A nanobody against phosphoglycerate mutase

This site on phosphoglycerate mutase mixes hydrophobic side chains with charged groups and exposed backbone, spread over helices, strands and loops. A binder has to cover the nonpolar surface while providing partners for the polar groups that it cuts off from water.

Target sequence: MAAYKLVLIRHGESAWNLENRFSGWYDADLSPAGHEEAKHSGQVLRDAGYEFDICFTSVLKRAIRTLWTVLDAIDQMWLLVVRTWRLNERHYGGLTGLNKAETAAKHGEAQDRRYADLTEDQLPSCESLKDTIARALPFWNEEIVPQIKEGKRVLIAAHGNSLRGIINHLEGLSEEAIMELNLPTGIPIVYELSRETHAVPGR

Starting nanobody (VHH): QWQLVESGGGLVQAGGSLRLSCTASGFASSPFGMGWYRQTAGNEREWVAFIVFGGRTHYADSVKGRFTISRDNAKNTVYLQMNSLKPEDTAVYYCAARGWALLDESWGQGTPVTVSS

Structure prediction before any mutation:
């Protein structure tokens, strides 16, 4: 058996994903298709025999409902769930609610994809991807990693941008590759690592 | 932090091959991932390839199809098979190991590779 397990899930499709809008900290709920994505994710994990010891999610309902739906499917609704704003989606400030395609036509695609380069003049109170990662990093390092190192099996349901820093680190991707990473909704990403005695076959 | 020891560098003619290796020690657990970077004089360190404990690999566009990264988890060793080498591949190659935490990484001292034309 693997000694360390981590599963990451970007929440299922939200109503504003369906409408192609910047959601950020607006508390958009799952679309009907998003709920079915979450259910399917849970069924895949159940059929593969995954069980967990602790869960983490944001304070936004689309991530929380995705987690609840997965826990229901794997019959582990009793698990400890830790909610934190540090796993919230990128805060889009003045972009919130705007259509992504219309905004790209008006301001260019580079504006939406900038890692570090948002200025107060361009998009007041909007986080960059770097800002999103920087507020998620202390929680990952200080609260989540210790659970993994204790041998707990960890499930995280969160958002596209808030998960990118974690995934980039675990996959060893360049800073440029973070900008290009596409994280599909509702697809479990599994990480496993043997602790030691991997030389004991048949266990 | 892991102690990383690289080997396998050297001088090779263009079109030739080299195999680098790097062994991680000093911790009870294996690194979650290991990879290779390279650096030429006066330039920033360039990412080359990375392999996750579970075997998933990633490559820089400049080396895809020519370089292959692999690891032996039992030995905590990562390998970089470099084929069809070009003079542009000349650099000091650094091994890196990463743990679960962001910023939890270790670096080797580097092994020079020179590709002559």
């Amino acid at each position: 058996m693997a000694a360390y397990k981590l599963v990451l899930i970007r929440h299922g499709e939200s109503a504003w994903n369906l409408e192609n809008r910047f959601s950020g900290w607006y508390d958009a709920d799952l679309s009907p298709a998003g709920h079915e994505e979450a259910k399917h994710s849970g069924q895949v994990l159940r059929d593969a025999g995954y069980e967990f010891d602790i869960c983490f999610t944001s304070v936004l309902k689309r991530a929380i409902r995705t987690l609840w739906t997965v826990l229901d499917a794997i019959d582990q609704m009793w698990l400890l769930v830790v909610r934190t704003w540090r796993l919230n989606e990128r805060h889009y400030g003045g972009l919130t609610g705007l259509n992504k395609a219309e905004t790209a036509a008006k301001h260019g695609e580079a504006q939406d994809r900038r890692y570090a380069d948002l200025t107060e003049d361009q998009l007041p109170s909007c986080e960059s991807l770097k800002d999103t990662i920087a507020r998620a990093l202390p929680f990952w390092n200080e609260e989540i990693v210790p659970q993994i190192k204790e041998g707990k099996r960890v499930l995280i349901a969160a958002h596209g941008n808030s998960l990118r820093g974690i995934i980039n680190h675990l996959e060893g991707l360049s800073e440029e590759a973070i900008m290009e990473l596409n994280l599909p909704t509702g697809i479990p990403i599994v990480y496993e690592l043997s602790r030691e005695t991997h030389a004991v076959p048949g266990r | 932090q892991w102690q990383l020891v690289e080997s396998g560098g050297g001088l090779v003619q263009a079109g030739g091959s080299l195999r680098l290796s790097c062994t991680a020690s000093g911790f009870a657990s294996s690194p979650f991932g290991m990879g290779w970077y390279r650096q030429t004089a006066g330039n920033e360190r360039e990412w080359v390839a990375f392999i996750v404990f579970g075997g998933r690999t990633h490559y820089a566009d400049s080396v895809k199809g020519r370089f292959t990264i692999s690891r032996d988890n039992a030995k905590n060793t990562v390998y970089l098979q470099m084929n069809s080498l070009k003079p542009e591949d000349t650099a000091v190659y650094y091994c890196a190991a990463r743990g679960w935490a962001l910023l939890d990484e270790s670096w080797g001292q580097g092994t020079p590779v020179t590709v002559s034309s």

All structures and outcomes here were computed rather than measured, so experiments might disagree. Residues are numbered sequentially along each chain, not by an antibody scheme. Each trial mutated the best binder so far, called the reference, and was compared with it.

Trial 1 changed Ser29 to Asn in CDR1 and Arg56 to Lys in CDR2. Predicted binding went down. Ser29 had only grazed target Arg195, whereas Arg56 had formed a salt bridge with target Glu171. The variant could not be placed reliably. Lysine keeps the charge but lacks arginine's broad guanidinium group, which may have mattered, although the mutations were not tested separately.

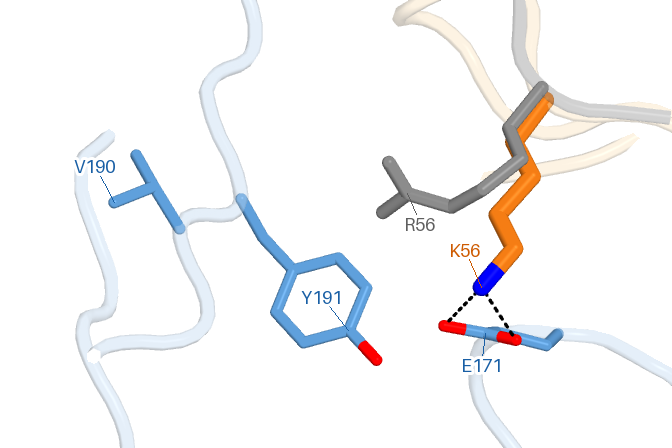
Arg56 to Lys, with the old side chain gray, the new one orange, and target Glu171, Val190 and Tyr191 blue. Here and below, any dashes link polar atoms that lie close in one sampled model; only those that persist from model to model count as bonds in the text.

In trial 2, with Phe50 changed to Leu in CDR2, the complex was predicted to be less stable. The phenyl ring had rested against target Glu171 and Gly172, where a helix gives way to a loop. No dependable pose emerged with leucine. A flat ring probably covers this stretch better than a shorter, branched side chain.

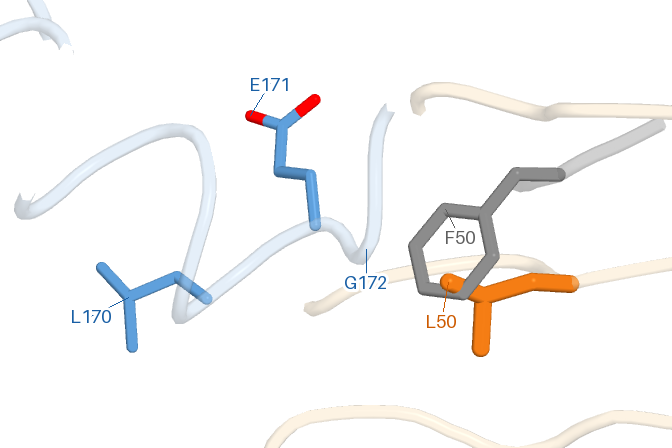
Phe50 to Leu, beside target Leu170, Glu171 and Gly172.

Trial 3 combined Phe32 to Met in CDR1 with His58 to Arg in CDR2. The expected effect on affinity was detrimental. Phe32 had touched target Leu170 and Tyr191, while His58 had hydrogen-bonded to target Glu171 and lain against it and Leu173. The new contacts were uncertain. Both mutations replaced a ring with a flexible chain, and either could have been responsible.

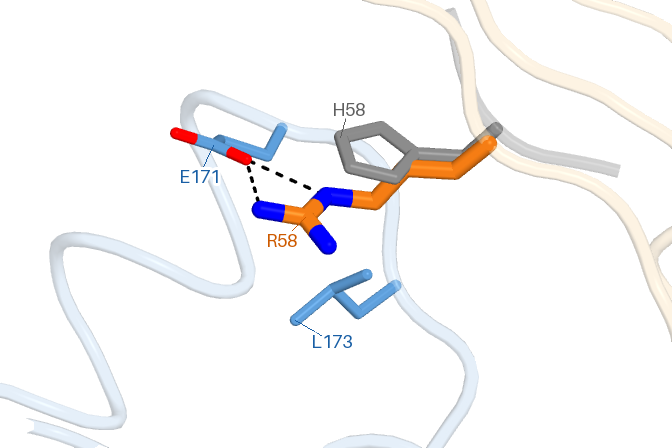
His58 to Arg, with target Glu171 and Leu173.

Trial 4 changed Val52 to His in CDR2, and computed binding fell. Valine had sat against target Glu171, which binder Phe50, Arg56 and His58 also contacted. A larger, more polar ring may have been hard to fit into that cluster, though there was no trustworthy structure to confirm it.

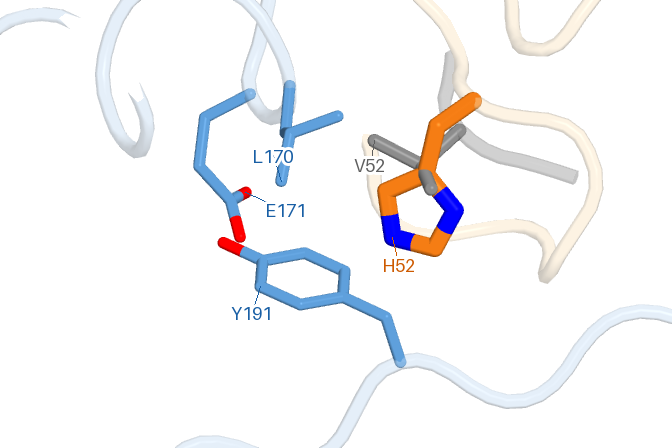
Val52 to His, near target Leu170, Glu171 and Tyr191.

With Arg98 changed to Gly in CDR3, trial 5 gave a less stable modelled complex. Arginine had leaned on target His169, and the variant's binding mode was unresolved. Glycine removes that side chain and frees the backbone, so lost packing and a looser loop were both plausible causes.

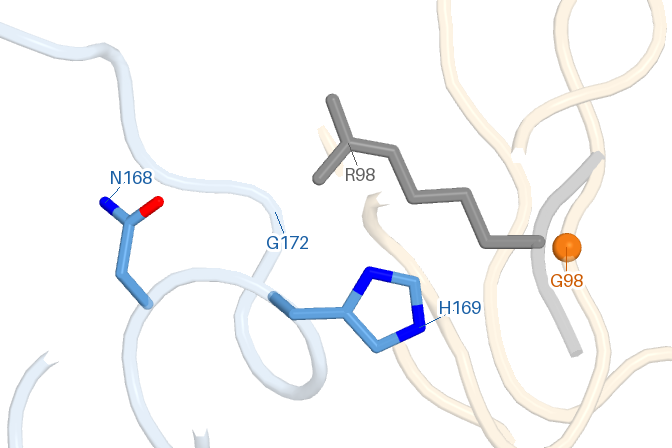
Arg98 to Gly, overlaid on the earlier pose, with target Asn168, His169 and Gly172.

Trial 6 paired His58 to Asp in CDR2 with Trp100 to Leu in CDR3, to the detriment of predicted affinity. His58 had hydrogen-bonded to target Glu171. Trp100 had nestled among target Tyr4, Leu6, Trp140, Val145, Ile148, Leu170 and Tyr191, with its backbone bonded to Trp140 and His169. The variant had no clear placement. Aspartate might have repelled Glu171, but this trial could not divide the loss between the mutations.

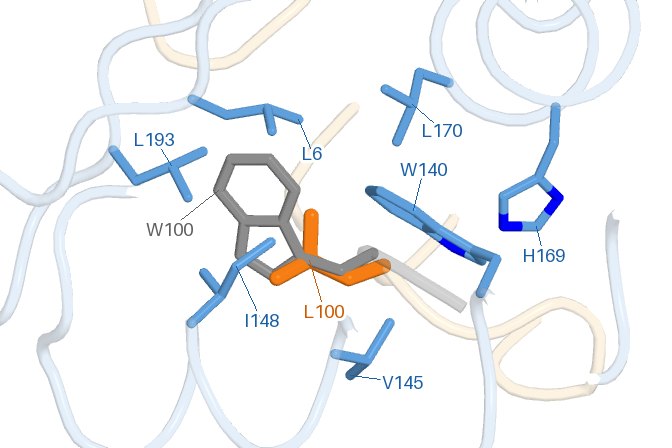
Trp100 to Leu, among target Leu6, Trp140, Val145, Ile148 and Leu170.

Trial 7 changed Val52 to Leu and Arg56 to Ser, both in CDR2. Predicted binding declined. Both original residues had met target Glu171, valine through packing and arginine through a salt bridge. Serine cannot supply the positive charge, and leucine needs more room than valine. Without a credible pose, neither explanation could be singled out.

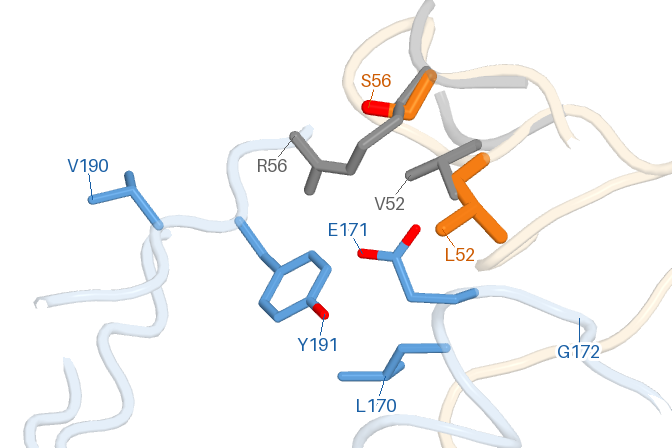
Val52 to Leu and Arg56 to Ser, overlaid on the earlier pose, near target Leu170, Glu171 and Tyr191.

When trial 8 changed Phe50 to Tyr in CDR2, the complex was predicted to be about as stable as before. Tyrosine kept the contacts with target Glu171 and Gly172, consistent with an aromatic ring suiting this spot. Elsewhere, binder framework residue Trp47 lost its hydrogen bond to the target Gly172 backbone. The hydroxyl brought no net advantage, and the reference kept phenylalanine.

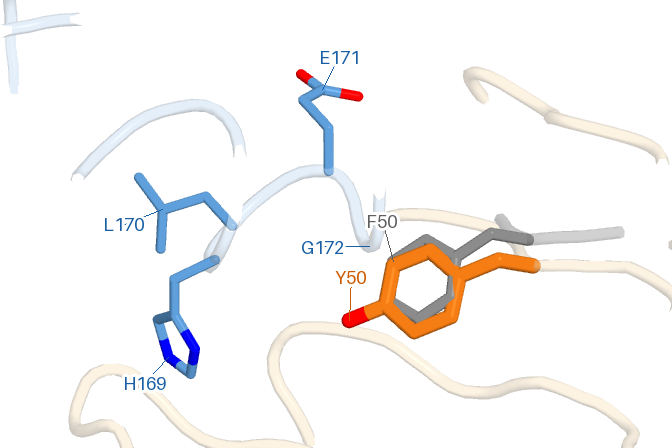
Phe50 to Tyr, beside target His169, Leu170, Glu171 and Gly172.

Trial 9 changed Ala28 to Tyr in CDR1, with an unfavorable effect on computed affinity. Alanine had made only glancing contact with target Arg195, and the variant could not be positioned with confidence. So faint a contact did not explain the loss, though the added bulk may have disturbed the loop.

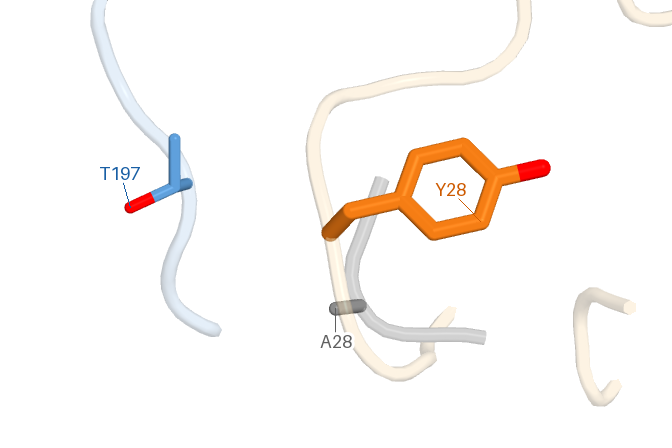
Ala28 to Tyr, with target Thr197.

Trial 10 changed Leu102 to Gly in CDR3. Modelled binding weakened. Leucine had packed against target Leu137 and His169 while its backbone hydrogen-bonded to target Asn141. No reliable complex was obtained with glycine. It could in principle make the same backbone bond, so the missing side chain or the extra flexibility was the likelier cause.

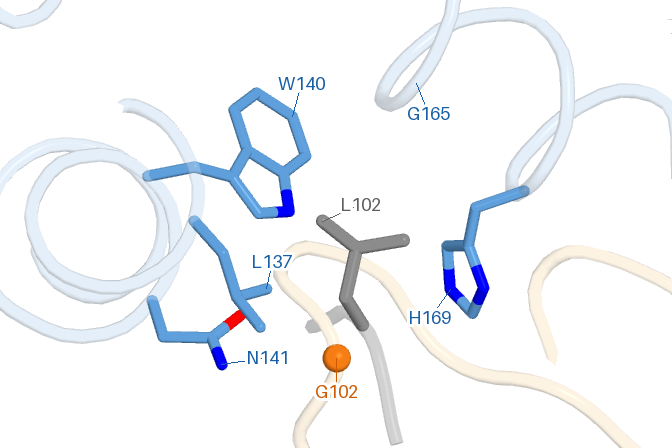
Leu102 to Gly, overlaid on the earlier pose, with target Leu137, Asn141 and His169.

With Pro31 changed to Gly in CDR1, the complex in trial 11 was expected to be less stable. Proline had merely brushed target Leu193, and the variant's pose was uncertain, so contacts explained little. Exchanging the most constrained residue for the most flexible may have made CDR1 costlier to hold in shape.

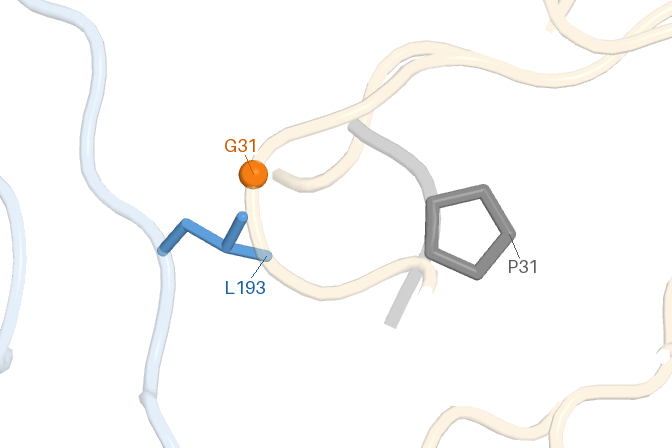
Pro31 to Gly, overlaid on the earlier pose, near target Leu193.

Trial 12 combined Phe32 to Tyr in CDR1 with Leu102 to Ile in CDR3. Essentially no effect on affinity was predicted. Tyr32 still lay against target Leu170 and Tyr191. Ile102 retained leucine's contacts and added packing against target Trp140 and Asn141, while binder Trp100 lost touch with target Tyr4. These conservative mutations were tolerated together, but the starting design remained the reference.

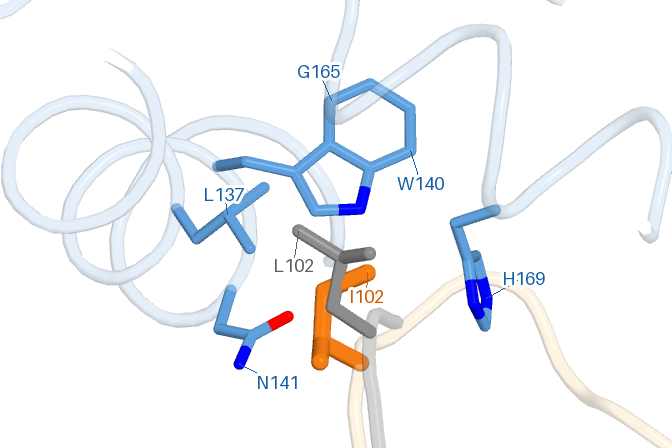
Leu102 to Ile, among target Leu137, Trp140, Asn141 and His169.

Trial 13 changed Leu103 to Gly in CDR3, and predicted binding went up. Neither residue made a lasting contact with the target, so direct interactions did not explain the gain. Glycine may have let the loop turn more easily beside the residues that did make contact. This variant became the reference.

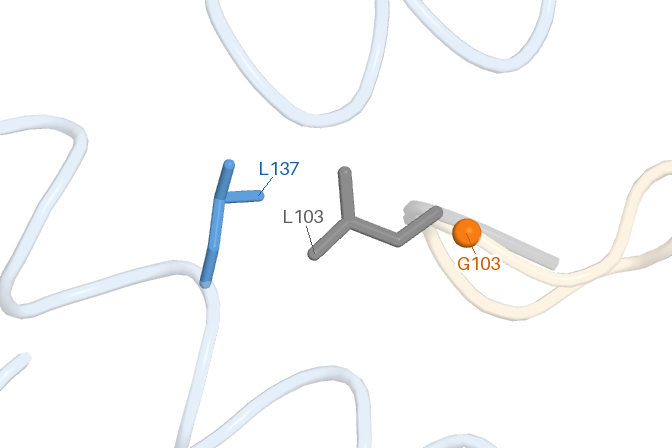
Leu103 to Gly, with target Leu137.

Trial 14 added Phe32 to Trp in CDR1 and Leu102 to Tyr in CDR3, and the modelled complex was more stable. Trp32 kept the packing against target Leu170 and Tyr191 and gained a hydrogen bond to the Leu170 backbone, which an indole NH can donate and a phenyl ring cannot. Tyr102 preserved the contacts with target Leu137, Asn141 and His169. Meanwhile, binder Trp100 traded target Tyr191 for Lys5, and binder Asp104 lost a salt bridge with target Lys149. Both mutations entered the reference, and neither could be credited alone.

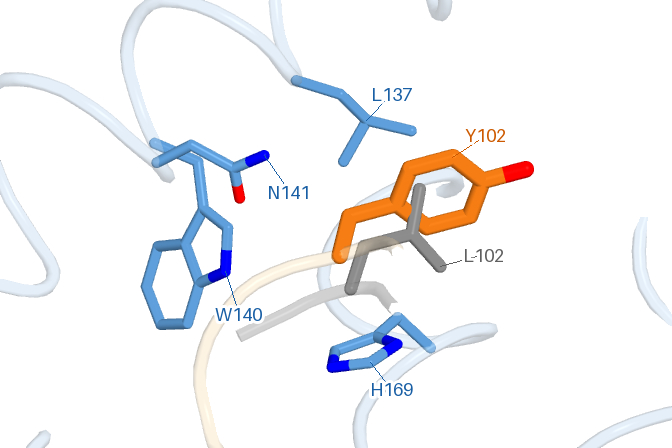
Leu102 to Tyr, among target Leu137, Trp140, Asn141 and His169.

Trial 15 changed Asp104 to Tyr in CDR3. The expected effect on affinity was severely detrimental. In the reference, aspartate had scarcely reached target Lys149, and the variant found no convincing pose. That contact did not account for so large a loss. Aspartate may have supported the loop's shape or offered longer-range attraction, or the ring may not have fitted.

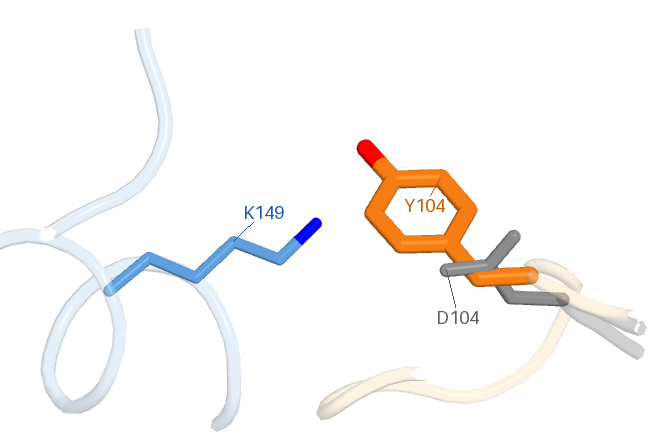
Asp104 to Tyr, overlaid on the earlier pose, near target Lys149.

Trial 16 paired Phe50 to Ile in CDR2 with Arg98 to Gly in CDR3. Computed binding dropped sharply. Ile50 still touched target Gly172 but no longer Glu171. Arg98 had packed against target His169 and hydrogen-bonded to its backbone, whereas glycine held no steady contact. The binder shifted, and its Trp100 regained target Tyr191. Both mutations may have contributed, given the outcomes of trials 2 and 5.

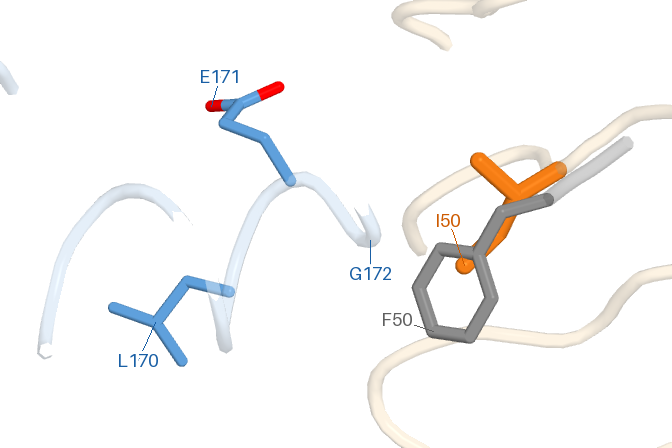
Phe50 to Ile, beside target Leu170, Glu171 and Gly172.

In trial 17, with Trp100 alone changed to Leu in CDR3, the complex was predicted to be more stable. Leucine kept the backbone hydrogen bonds to target Trp140 and His169 and the packing against Trp140, Val145 and Ile148, but gave up target Lys5, Leu6 and Leu170. The smaller side chain may have fitted this hydrophobic patch with less strain, and it was carried forward. This cast suspicion on His58 to Asp in trial 6, although the reference had changed since then.

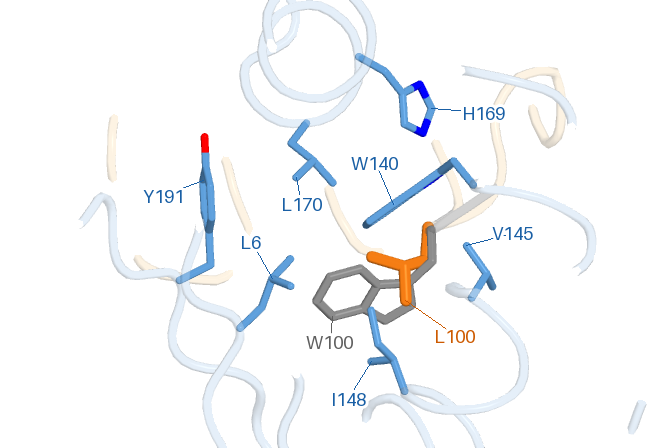
Trp100 to Leu, among target Trp140, Val145, Ile148 and His169.

Trial 18 changed Trp32 to Ile in CDR1, with a beneficial effect on predicted affinity. Tryptophan had contacted target Leu170, Tyr191 and Leu193 and hydrogen-bonded to the Leu170 backbone. Isoleucine kept only the packing against the leucines, so that bond was dispensable here. A compact aliphatic group may have matched them better, though the contacts alone did not explain the gain. The mutation was kept.

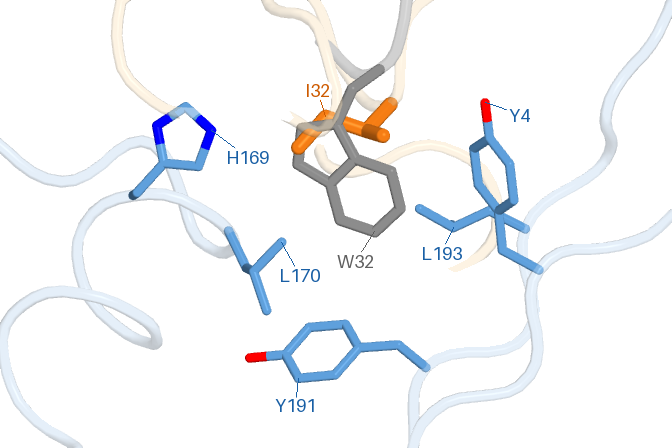
Trp32 to Ile, near target Leu170, Tyr191 and Leu193.

The variant from trial 18 was the best overall and ranked far above the start in predicted binding. Relative to the start, it carried Phe32 to Ile, Trp100 to Leu, Leu102 to Tyr and Leu103 to Gly. Its confidently modelled interface also showed binder Ser30 against target Glu196 and binder Leu100 reaching target Tyr4.

Final sequence: QWQLVESGGGLVQAGGSLRLSCTASGFASSPIGMGWYRQTAGNEREWVAFIVFGGRTHYADSVKGRFTISRDNAKNTVYLQMNSLKPEDTAVYYCAARGLAYGDESWGQGTPVTVSS

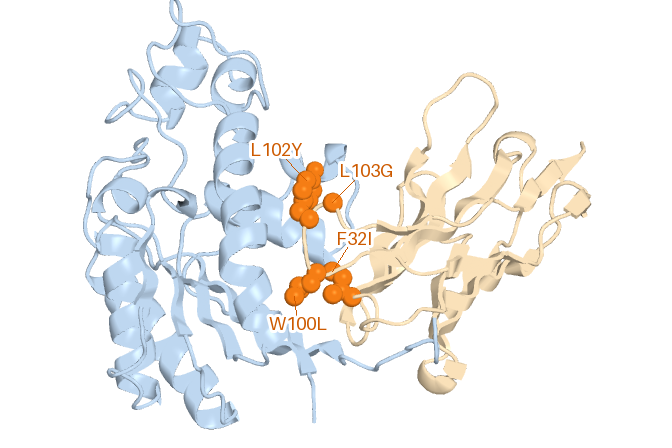
The final complex, with the target pale blue, the binder pale orange and side chains that differ from the start as orange spheres.

Against this target, the predictions favored medium-sized aliphatic side chains on the hydrophobic patch: binder Ile32 against target Leu170 and Leu193, and binder Leu100 against target Trp140, Val145 and Ile148. Each outranked tryptophan despite touching less of the target. The binder backbone from Gly99 to Tyr102 supplied hydrogen bonds to target Trp140, Asn141 and His169. On either side, the favored binder had Arg98 against target His169, a substantial side chain such as tyrosine at 102 against target Leu137, and glycine at 103.

Around target Glu171 and Gly172, the predictions favored an aromatic ring at binder position 50, a small valine at 52, and Arg56 and His58 as polar partners, with Trp47 alongside, although positions 56 and 58 were only mutated together with others. They argued against aliphatic residues at binder position 50, histidine at 52, glycine at 31, 98 or 102, and tyrosine at 28 or especially 104, even though those last positions had hardly touched the target.